# Mutational analysis of a minibinder against a clostridial anti-sigma factor antagonist

The target was an anti-sigma factor antagonist from Clostridia.

Target sequence: MPVTIETNGSTMTARLSGELDHHHTQKLREEIDRSVQKERPARLALDFSGVEFMDSSGIGLVLGRYRMMQELNGKLVLRAMPPHIRRVMRVAGIGSLEIEEESCV

Starting binder sequence: HSESEEEEEARLVLEFLLQLVEMIMEEGYDELGVDEHIDVIDFFFKERPGKFEHKREAFEKIVSYYRKLKNGEMSPKEAKKEIMKVLESL

Folding the sequences together gives this model.
Amino acid sequence: MPVTIETNGSTMTARLSGELDHHHTQKLREEIDRSVQKERPARLALDFSGVEFMDSSGIGLVLGRYRMMQELNGKLVLRAMPPHIRRVMRVAGIGSLEIEEESCV
Amino acid sequence: HSESEEEEEARLVLEFLLQLVEMIMEEGYDELGVDEHIDVIDFFFKERPGKFEHKREAFEKIVSYYRKLKNGEMSPKEAKKEIMKVLESL
């Protein structure tokens, strides 16, 4: 599963693409976590602009990265979420967490 | 609203449970992925104390069987059988 990870200052951005299901998220998770542990950014941004489909594995990716950033005293940012994905996350309870959201460009 | 939000939540958590079972029953399942999926469902219930008790009980049983499967205390065939019984009660 393709992911592009870029660091600009204290912000690391992981651009997600394609399908976020349990078959595709395992290696994505490993790559993001490795980069975060190495770089220890103040902010991790997950960019959804290239995401075509997401199931509950994608929600697990978000929750797991939120908890990881809390342990590092950093912040998680969700960027460019389509409206239907944002709704599913809110219904799942993600909206109650202190996570910054940014609109599509 | 009479139907909208609680009915949507009930359908969503059922979908989460079905996906959890699908992940657990795959040969060579991804344990980290399963654990994170369990976290999502656990978080859903923690945000809604006292709601969806029947589904919460089903979730707890499924997790219990998964742990037995993972620890070798239950065969894949046995675990599948018991987990499917739990789903049928929903």
């Amino acid at each position: 599963m393709p992911v592009t990870i870029e660091t600009n200052g204290s912000t690391m951005t992981a651009r997600l693409s394609g399908e976020l299901d349990h078959h595709h998220t395992q290696k994505l998770r490993e790559e993001i976590d490795r980069s975060v542990q190495k770089e220890r950014p103040a902010r991790l941004a997950l960019d959804f602009s290239g995401v075509e489909f997401m199931d509950s594995s994608g929600i697990g990716l978000v929750l797991g990265r939120y908890r990881m950033m809390q342990e590092l005293n950093g912040k998680l940012v969700l960027r460019a979420m389509p409206p239907h994905i944002r709704r599913v996350m809110r219904v799942a309870g993600i909206g109650s967490l202190e996570i910054e959201e940014e609109s599509c460009v | 609203h009479s139907e909208s939000e609680e009915e949507e939540e009930a359908r969503l958590v059922l979908e989460f449970l079905l996906q959890l079972v699908e992940m657990i029953m795959e040969e060579g399942y991804d344990e980290l992925g399963v654990d994170e999926h369990i976290d999502v469902i656990d978080f859903f219930f923690k945000e809604r104390p006292g709601k969806f008790e029947h589904k919460r009980e089903a979730f707890e049983k499924i997790v219990s069987y998964y742990r037995k499967l993972k620890n070798g205390e239950m065969s894949p065939k046995e675990a599948k059988k018991e987990i499917m019984k739990v789903l049928e009660s929903l």

All structures and binding outcomes described here were predicted by computation, and none was measured experimentally.

## Trial 1

The binder mutations p.Met23Asn and p.Asp39Gly made predicted binding much weaker than for the starting design, which remained the reference (the best design so far). Met23, in the binder's first helix, had rested against target His22, while Asp39, in the second, had formed a salt bridge with target Arg67. The variant could not be placed reliably on the target. Glycine removed a charge and may have loosened the helix, but its effect was inseparable from the loss of methionine.

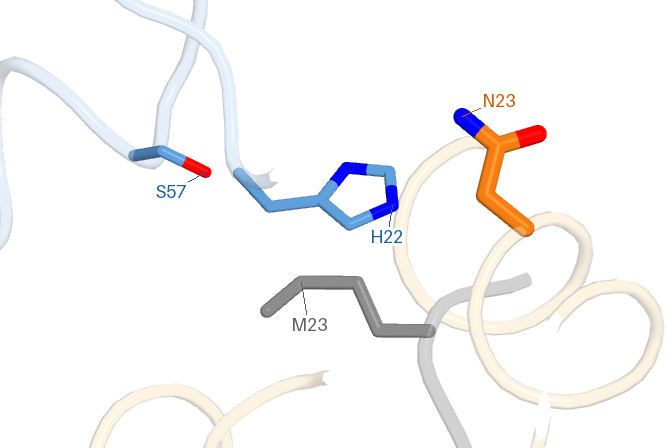
Binder p.Met23Asn near target His22 and Ser57, overlaid on the earlier design's pose, with the old side chain gray, the new one orange and target residues blue. These views use one predicted model apiece and draw its polar contacts as dashes; the text follows the consensus of the predictions, so the two can differ.

## Trial 2

The calculation strongly disfavored p.Phe44Ile with p.Arg48Met, and the pair was dropped. Binder Phe44, in the second helix, had only grazed target Val91 and Ala92, and Arg48, in the following loop, had hydrogen-bonded to the backbone of target Val91. A methionine side chain cannot donate that bond, which may partly explain why no dependable complex emerged.

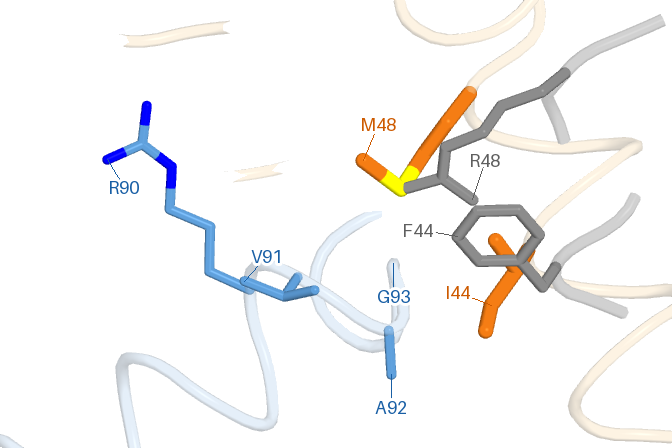
Binder p.Arg48Met and p.Phe44Ile beside target Arg90, Val91, Ala92 and Gly93.

## Trial 3

With p.Glu53Pro, the binder was more likely to bind, by the model, and this variant became the reference. Position 53, in the binder's third helix, had no persistent contact with the target as either residue. The contacts therefore did not explain the gain, although proline may have acted indirectly by restricting the backbone.

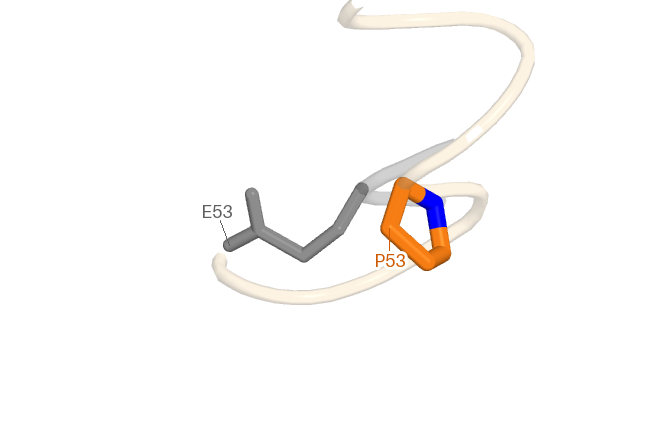
Binder p.Glu53Pro, with no target residue near enough to be drawn.

## Trial 4

The single mutation p.His37Asn was expected to reduce affinity sharply and was not kept. His37, in the binder's second helix, had lain against target Ser56 and hydrogen-bonded to it. Asparagine is smaller but can also form hydrogen bonds, and without a trustworthy model of the complex the cause of the decline remained unclear.

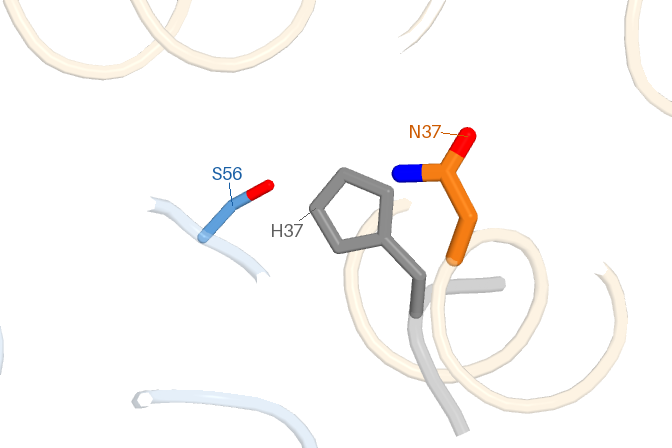
Binder p.His37Asn next to target Ser56.

## Trial 5

Combining p.Glu8Asp, p.Leu12Thr and p.Arg48Tyr gave much weaker predicted binding, so the reference stood. In the binder's first helix, Glu8 had formed a salt bridge with target Arg87, and Leu12 had lain against target Val88 and Val91. The variant found no well-defined position on the target. Aspartate's shorter reach, threonine's smaller nonpolar surface and removal of the arginine that bonded to the target Val91 backbone were all plausible causes.

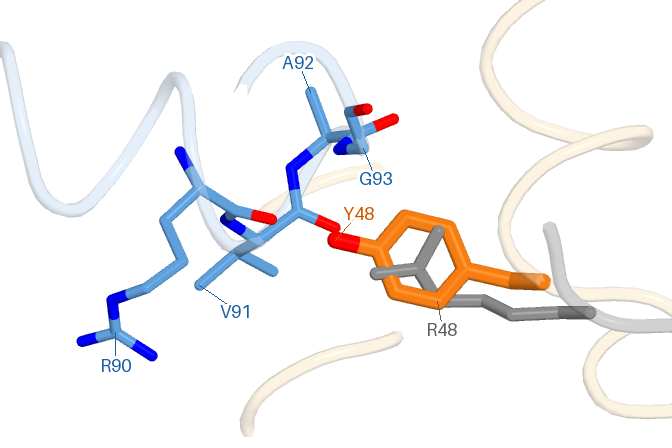
Binder p.Arg48Tyr near target Arg90, Val91, Ala92 and Gly93, overlaid on the earlier design's pose.

## Trial 6

A variant carrying p.Glu8Gln and p.Phe44Val was far less likely to bind, by the model, and was discarded. Glutamine kept the length of binder Glu8 but lacked the charge that had paired with target Arg87. Valine offered less surface than binder Phe44, which had contacted target Ala92 in the reference. Either loss might have mattered, but the modelled complex was too uncertain to tell.

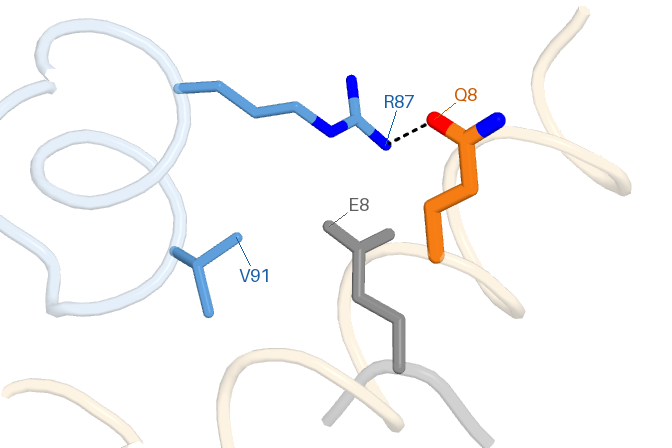
Binder p.Glu8Gln beside target Arg87 and Val91.

## Trial 7

The pair p.Glu8His and p.Val40Ile was heavily disfavored by the calculation and was set aside. Histidine could not supply the negative charge that binder Glu8 had presented to target Arg87. Isoleucine added bulk in the binder's second helix, where Val40 had already met target Ile59. No reliable binding arrangement was obtained, leaving both charge loss and crowding possible.

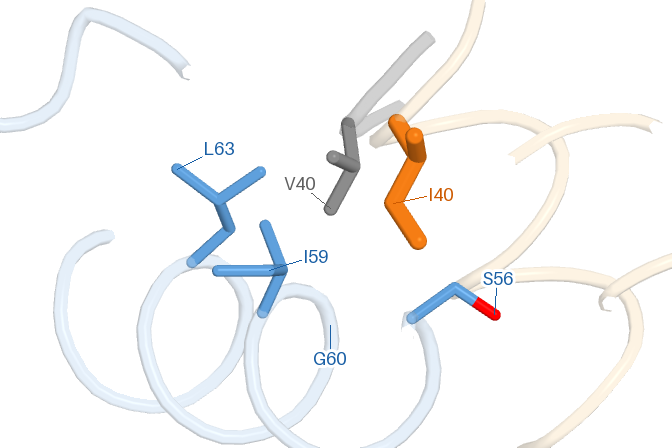
Binder p.Val40Ile among target Ser56, Ile59, Gly60 and Leu63.

## Trial 8

Together, p.Gln19Ala, p.Met25Phe and p.Glu47Arg were expected to reduce affinity greatly, and none was retained. In the binder's first helix, Gln19 had hydrogen-bonded to target His22, whereas Met25 had no lasting target contact. Glu47, in the second helix, had touched target Gly93. Alanine's inability to form a side-chain hydrogen bond or the charge reversal at position 47 may have contributed, but the variant's placement was unresolved.

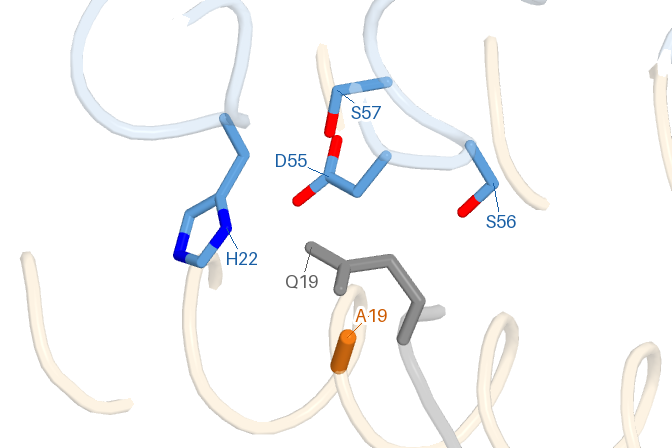
Binder p.Gln19Ala near target His22, Asp55, Ser56 and Ser57, overlaid on the earlier design's pose.

## Trial 9

When p.His1Met accompanied p.His37Asn, predicted binding was stronger, and the variant became the reference. Binder Asn37 preserved histidine's packing and hydrogen bond with target Ser56 and added a hydrogen bond to target Ser57, suggesting that a compact amide could suit these serines. Elsewhere, binder Gln19 gained contact with target Asp55, and binder Glu26 lost a hydrogen bond to target His23.

The same asparagine had fared much worse alone in trial 4. The variants differed only at the binder's N-terminus, where neither residue consistently touched the target, so the contacts left the reversal unexplained.

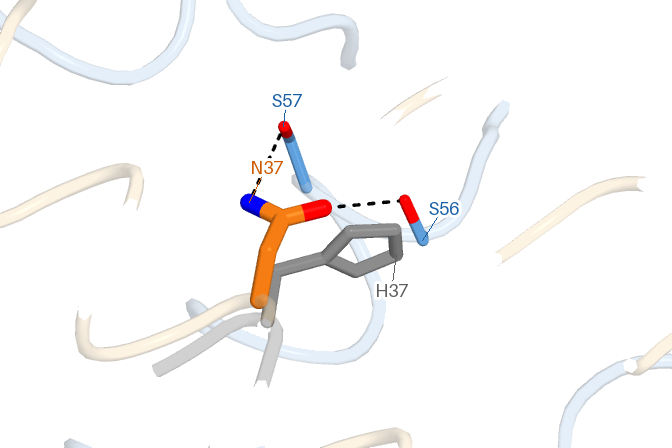
Binder p.His37Asn beside target Ser56 and Ser57.

## Trial 10

The calculation favored p.Phe43Leu with p.Glu47Asn, both in the binder's second helix, and both were carried forward. Leu43 retained phenylalanine's contacts with target Gly93, Ile94 and Leu97, though not with target Leu63. Asn47 maintained the hydrogen bond to target Ser96 without a charge. Binder Asp39 gained packing against target Arg67, while binder Glu8 lost it against target Val91. The smaller side chains may have seated the helix more easily, but neither could be credited separately.

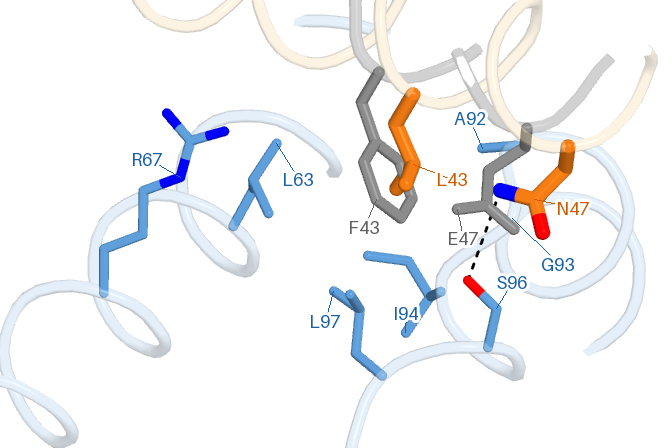
Binder p.Phe43Leu and p.Glu47Asn with target Leu63, Arg67, Gly93, Ile94, Ser96 and Leu97.

## Trial 11

Predicted binding was weaker with p.Glu22Trp and p.Phe44Tyr, and the reference was unchanged. Glu22, in the binder's first helix, had scarcely reached target His22, whereas tryptophan lay against it. Binder Tyr44 rested on target Val91, where phenylalanine had only skimmed Val91 and Ala92. These closer contacts did not account for the decline, although a hydroxyl beside nonpolar residues may have been costly.

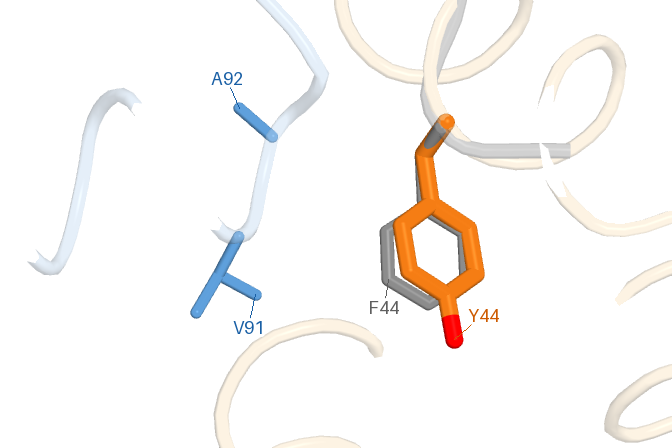
Binder p.Phe44Tyr next to target Val91 and Ala92.

## Trial 12

The mutations p.Glu9Ile and p.Leu43Asn left the binder much less likely to bind, by the model, and were rejected. Glu9, in the binder's first helix, had been only marginally in contact with target Val91, but Leu43 had covered target Gly93, Ile94 and Leu97. No credible complex was predicted. A polar amide on that hydrophobic patch seemed the likelier cause, although it was not tested alone.

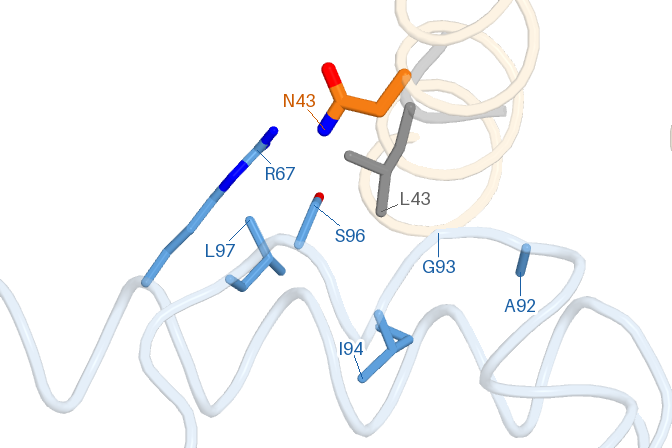
Binder p.Leu43Asn near target Gly93, Ile94, Ser96 and Leu97, overlaid on the earlier design's pose.

## Trial 13

A large reduction in affinity was expected from p.Gln19Phe with p.Glu36Asn, so neither was kept. Binder Gln19 had touched target Asp55 and hydrogen-bonded to target Ser56, including its backbone. Glu36, in the binder's second helix, had lain over target Gly60 and formed salt bridges with target Arg29 and Arg65. Phenylalanine lacked the polar group for the former role and asparagine the charge for the latter, perhaps explaining why the variant had no settled position.

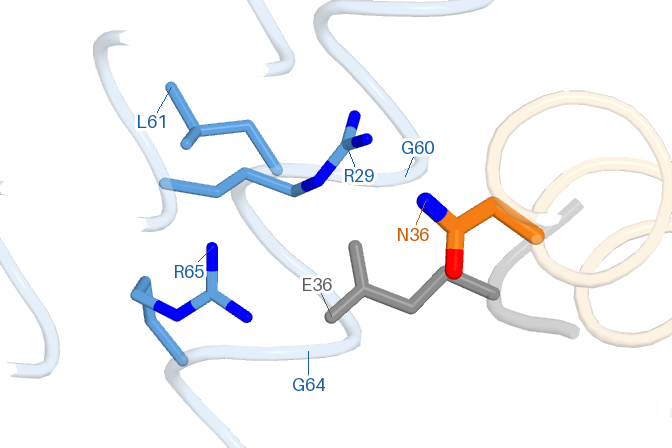
Binder p.Glu36Asn among target Arg29, Gly60, Gly64 and Arg65.

## Trial 14

The combination of p.Asp30Tyr and p.Val40Ile was strongly disfavored by the calculation and was not adopted. In the loop between the binder's first two helices, Tyr30 touched target Gln26 and Arg29 but lost aspartate's salt bridge to the latter. Binder Ile40 extended valine's contact with target Ile59 to Gly60 and Leu63. Binder Glu36 gained packing on target Arg29, while binder Asn37 lost its hydrogen bond to target Ser57. The added packing apparently did not offset the polar losses, or itself caused crowding.

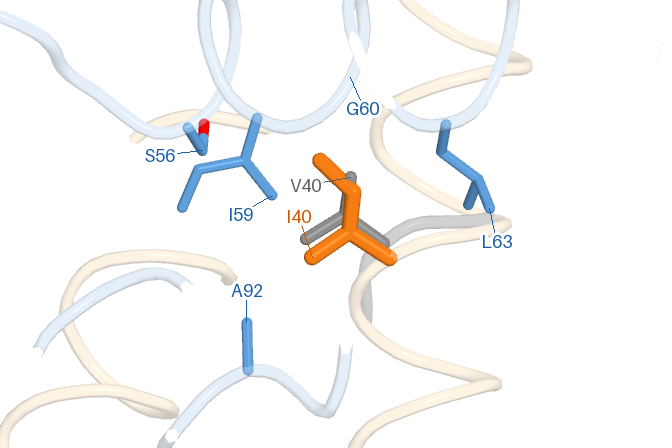
Binder p.Val40Ile with target Ser56, Ile59, Gly60, Leu63 and Ala92.

## Trial 15

With p.Glu36Gln and p.Asn47Met, predicted binding was far weaker, and the reference was retained. Binder Gln36 still lay over target Gly60, but the salt bridges to target Arg29 and Arg65 disappeared. Binder Met47 touched target Ser96 without hydrogen-bonding to it, and binder Leu43 lost contact with target Leu97. Filling these sites apparently could not replace charge pairing and hydrogen bonding, though the mutations' separate shares were unknown.

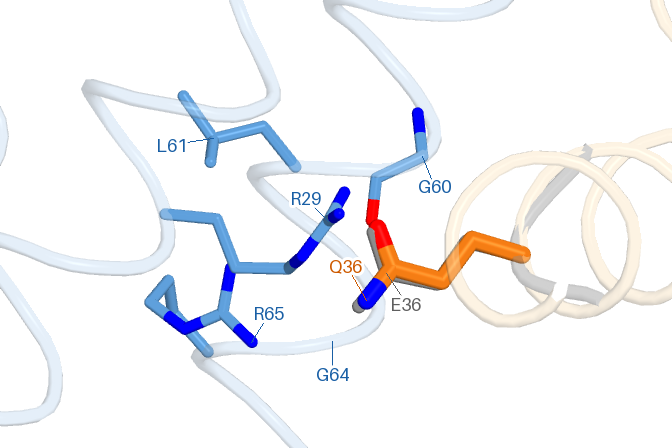
Binder p.Glu36Gln among target Arg29, Gly60, Gly64 and Arg65.

## Trial 16

The set p.Gln19Asp, p.Glu22Lys and p.Leu32Glu was expected to enhance affinity and became the reference. In the binder's second helix, Glu32 replaced leucine's glancing contact with packing and a salt bridge to target Arg29. Binder Lys22 rested against target His22, which glutamate had hardly reached. Binder Asp19 preserved the hydrogen bonds to target Ser56 and also packed against it, but brought a like charge close to target Asp55.

Binder Phe16 and Leu43 also gained contact with target Val88 and Ala92, respectively. The new salt bridge and packing may have outweighed any repulsion, but no mutation was isolated.

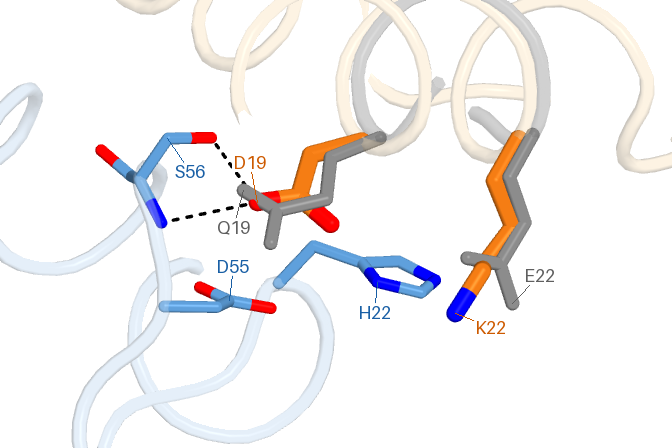
Binder p.Gln19Asp and p.Glu22Lys beside target His22, Asp55 and Ser56.

## Trial 17

Predicted binding was essentially unchanged by p.Glu26Val, and the reference kept its glutamate. Glu26, in the loop after the binder's first helix, had packed against target His22 and hydrogen-bonded to it, whereas valine only brushed it. That bond therefore appeared to contribute little, possibly because water could substitute for it.

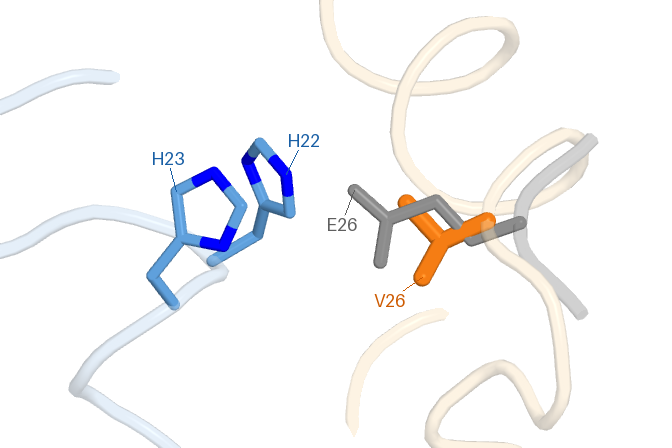
Binder p.Glu26Val near target His22 and His23.

## Trial 18

On its own, p.Leu43Tyr made the binder far less likely to bind, by the model, and was not retained. Tyrosine kept leucine's contacts with target Gly93 and Leu97 and hydrogen-bonded to target Ser96, but lost target Leu63, Ala92 and Ile94. Binder Phe16 separated from target Val88, and binder Phe44 lost its packing on target Val91 and its backbone hydrogen bond with target Ala92. Since phenylalanine had been accommodated earlier, the hydroxyl may have drawn the ring out of the hydrophobic patch and disturbed its neighbors.

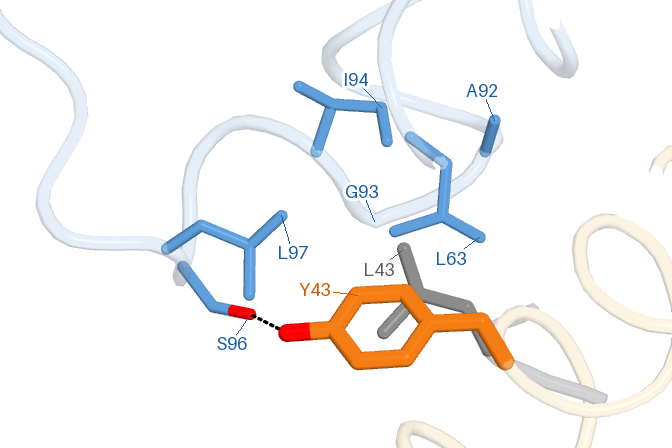
Binder p.Leu43Tyr among target Leu63, Ala92, Gly93, Ile94, Ser96 and Leu97.

## Final design and interface preferences

The best design came from trial 16 and carried p.His1Met, p.Gln19Asp, p.Glu22Lys, p.Leu32Glu, p.His37Asn, p.Phe43Leu, p.Glu47Asn and p.Glu53Pro. Its predicted binding was much stronger than that of the starting design, and its interface was modelled with confidence.

Final binder sequence: MSESEEEEEARLVLEFLLDLVKMIMEEGYDEEGVDENIDVIDLFFKNRPGKFPHKREAFEKIVSYYRKLKNGEMSPKEAKKEIMKVLESL

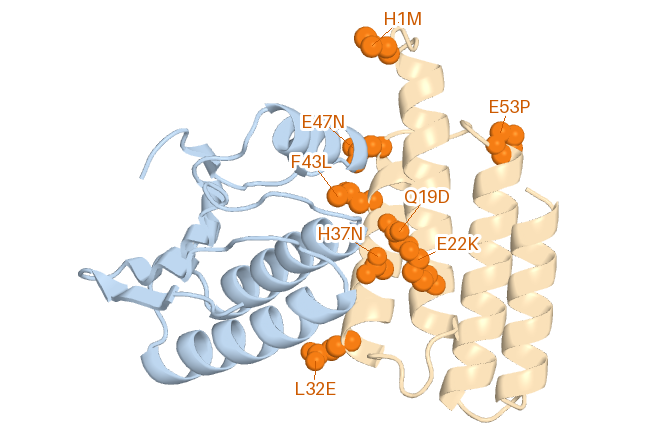
The whole final complex, with the target pale blue, the binder pale orange and side chains that differ from the start as orange spheres.

The predictions favored a hydrophobic center, with binder Leu12, Phe16, Val40, Leu43 and Phe44 covering target Ile59, Leu63, Val88, Val91, Ala92, Ile94 and Leu97. Around it, they favored acidic side chains facing the target's arginines: binder Glu8 at Arg87, Asp30 and Glu32 at Arg29, Glu36 at Arg29 and Arg65, and Asp39 at Arg67. Hydrogen-bonding side chains suited binder positions 19 and 37 at target Ser56, position 47 at target Ser96, and position 48 at the target Val91 backbone. Binder Lys22 and Met23 lay against target His22, where Glu26 appeared replaceable.

The calculation disfavored tyrosine at binder position 43 even alone, and asparagine at position 37 unless Met1 accompanied it. Evidence from combined mutations argued more tentatively against neutralizing or shortening the acids facing arginines, enlarging Val40, replacing Phe44 or Arg48, making position 12 or 43 polar, or making position 19 or 47 nonpolar. Overall, the predictions favored preserving charge pairs and close nonpolar fit over adding bulk.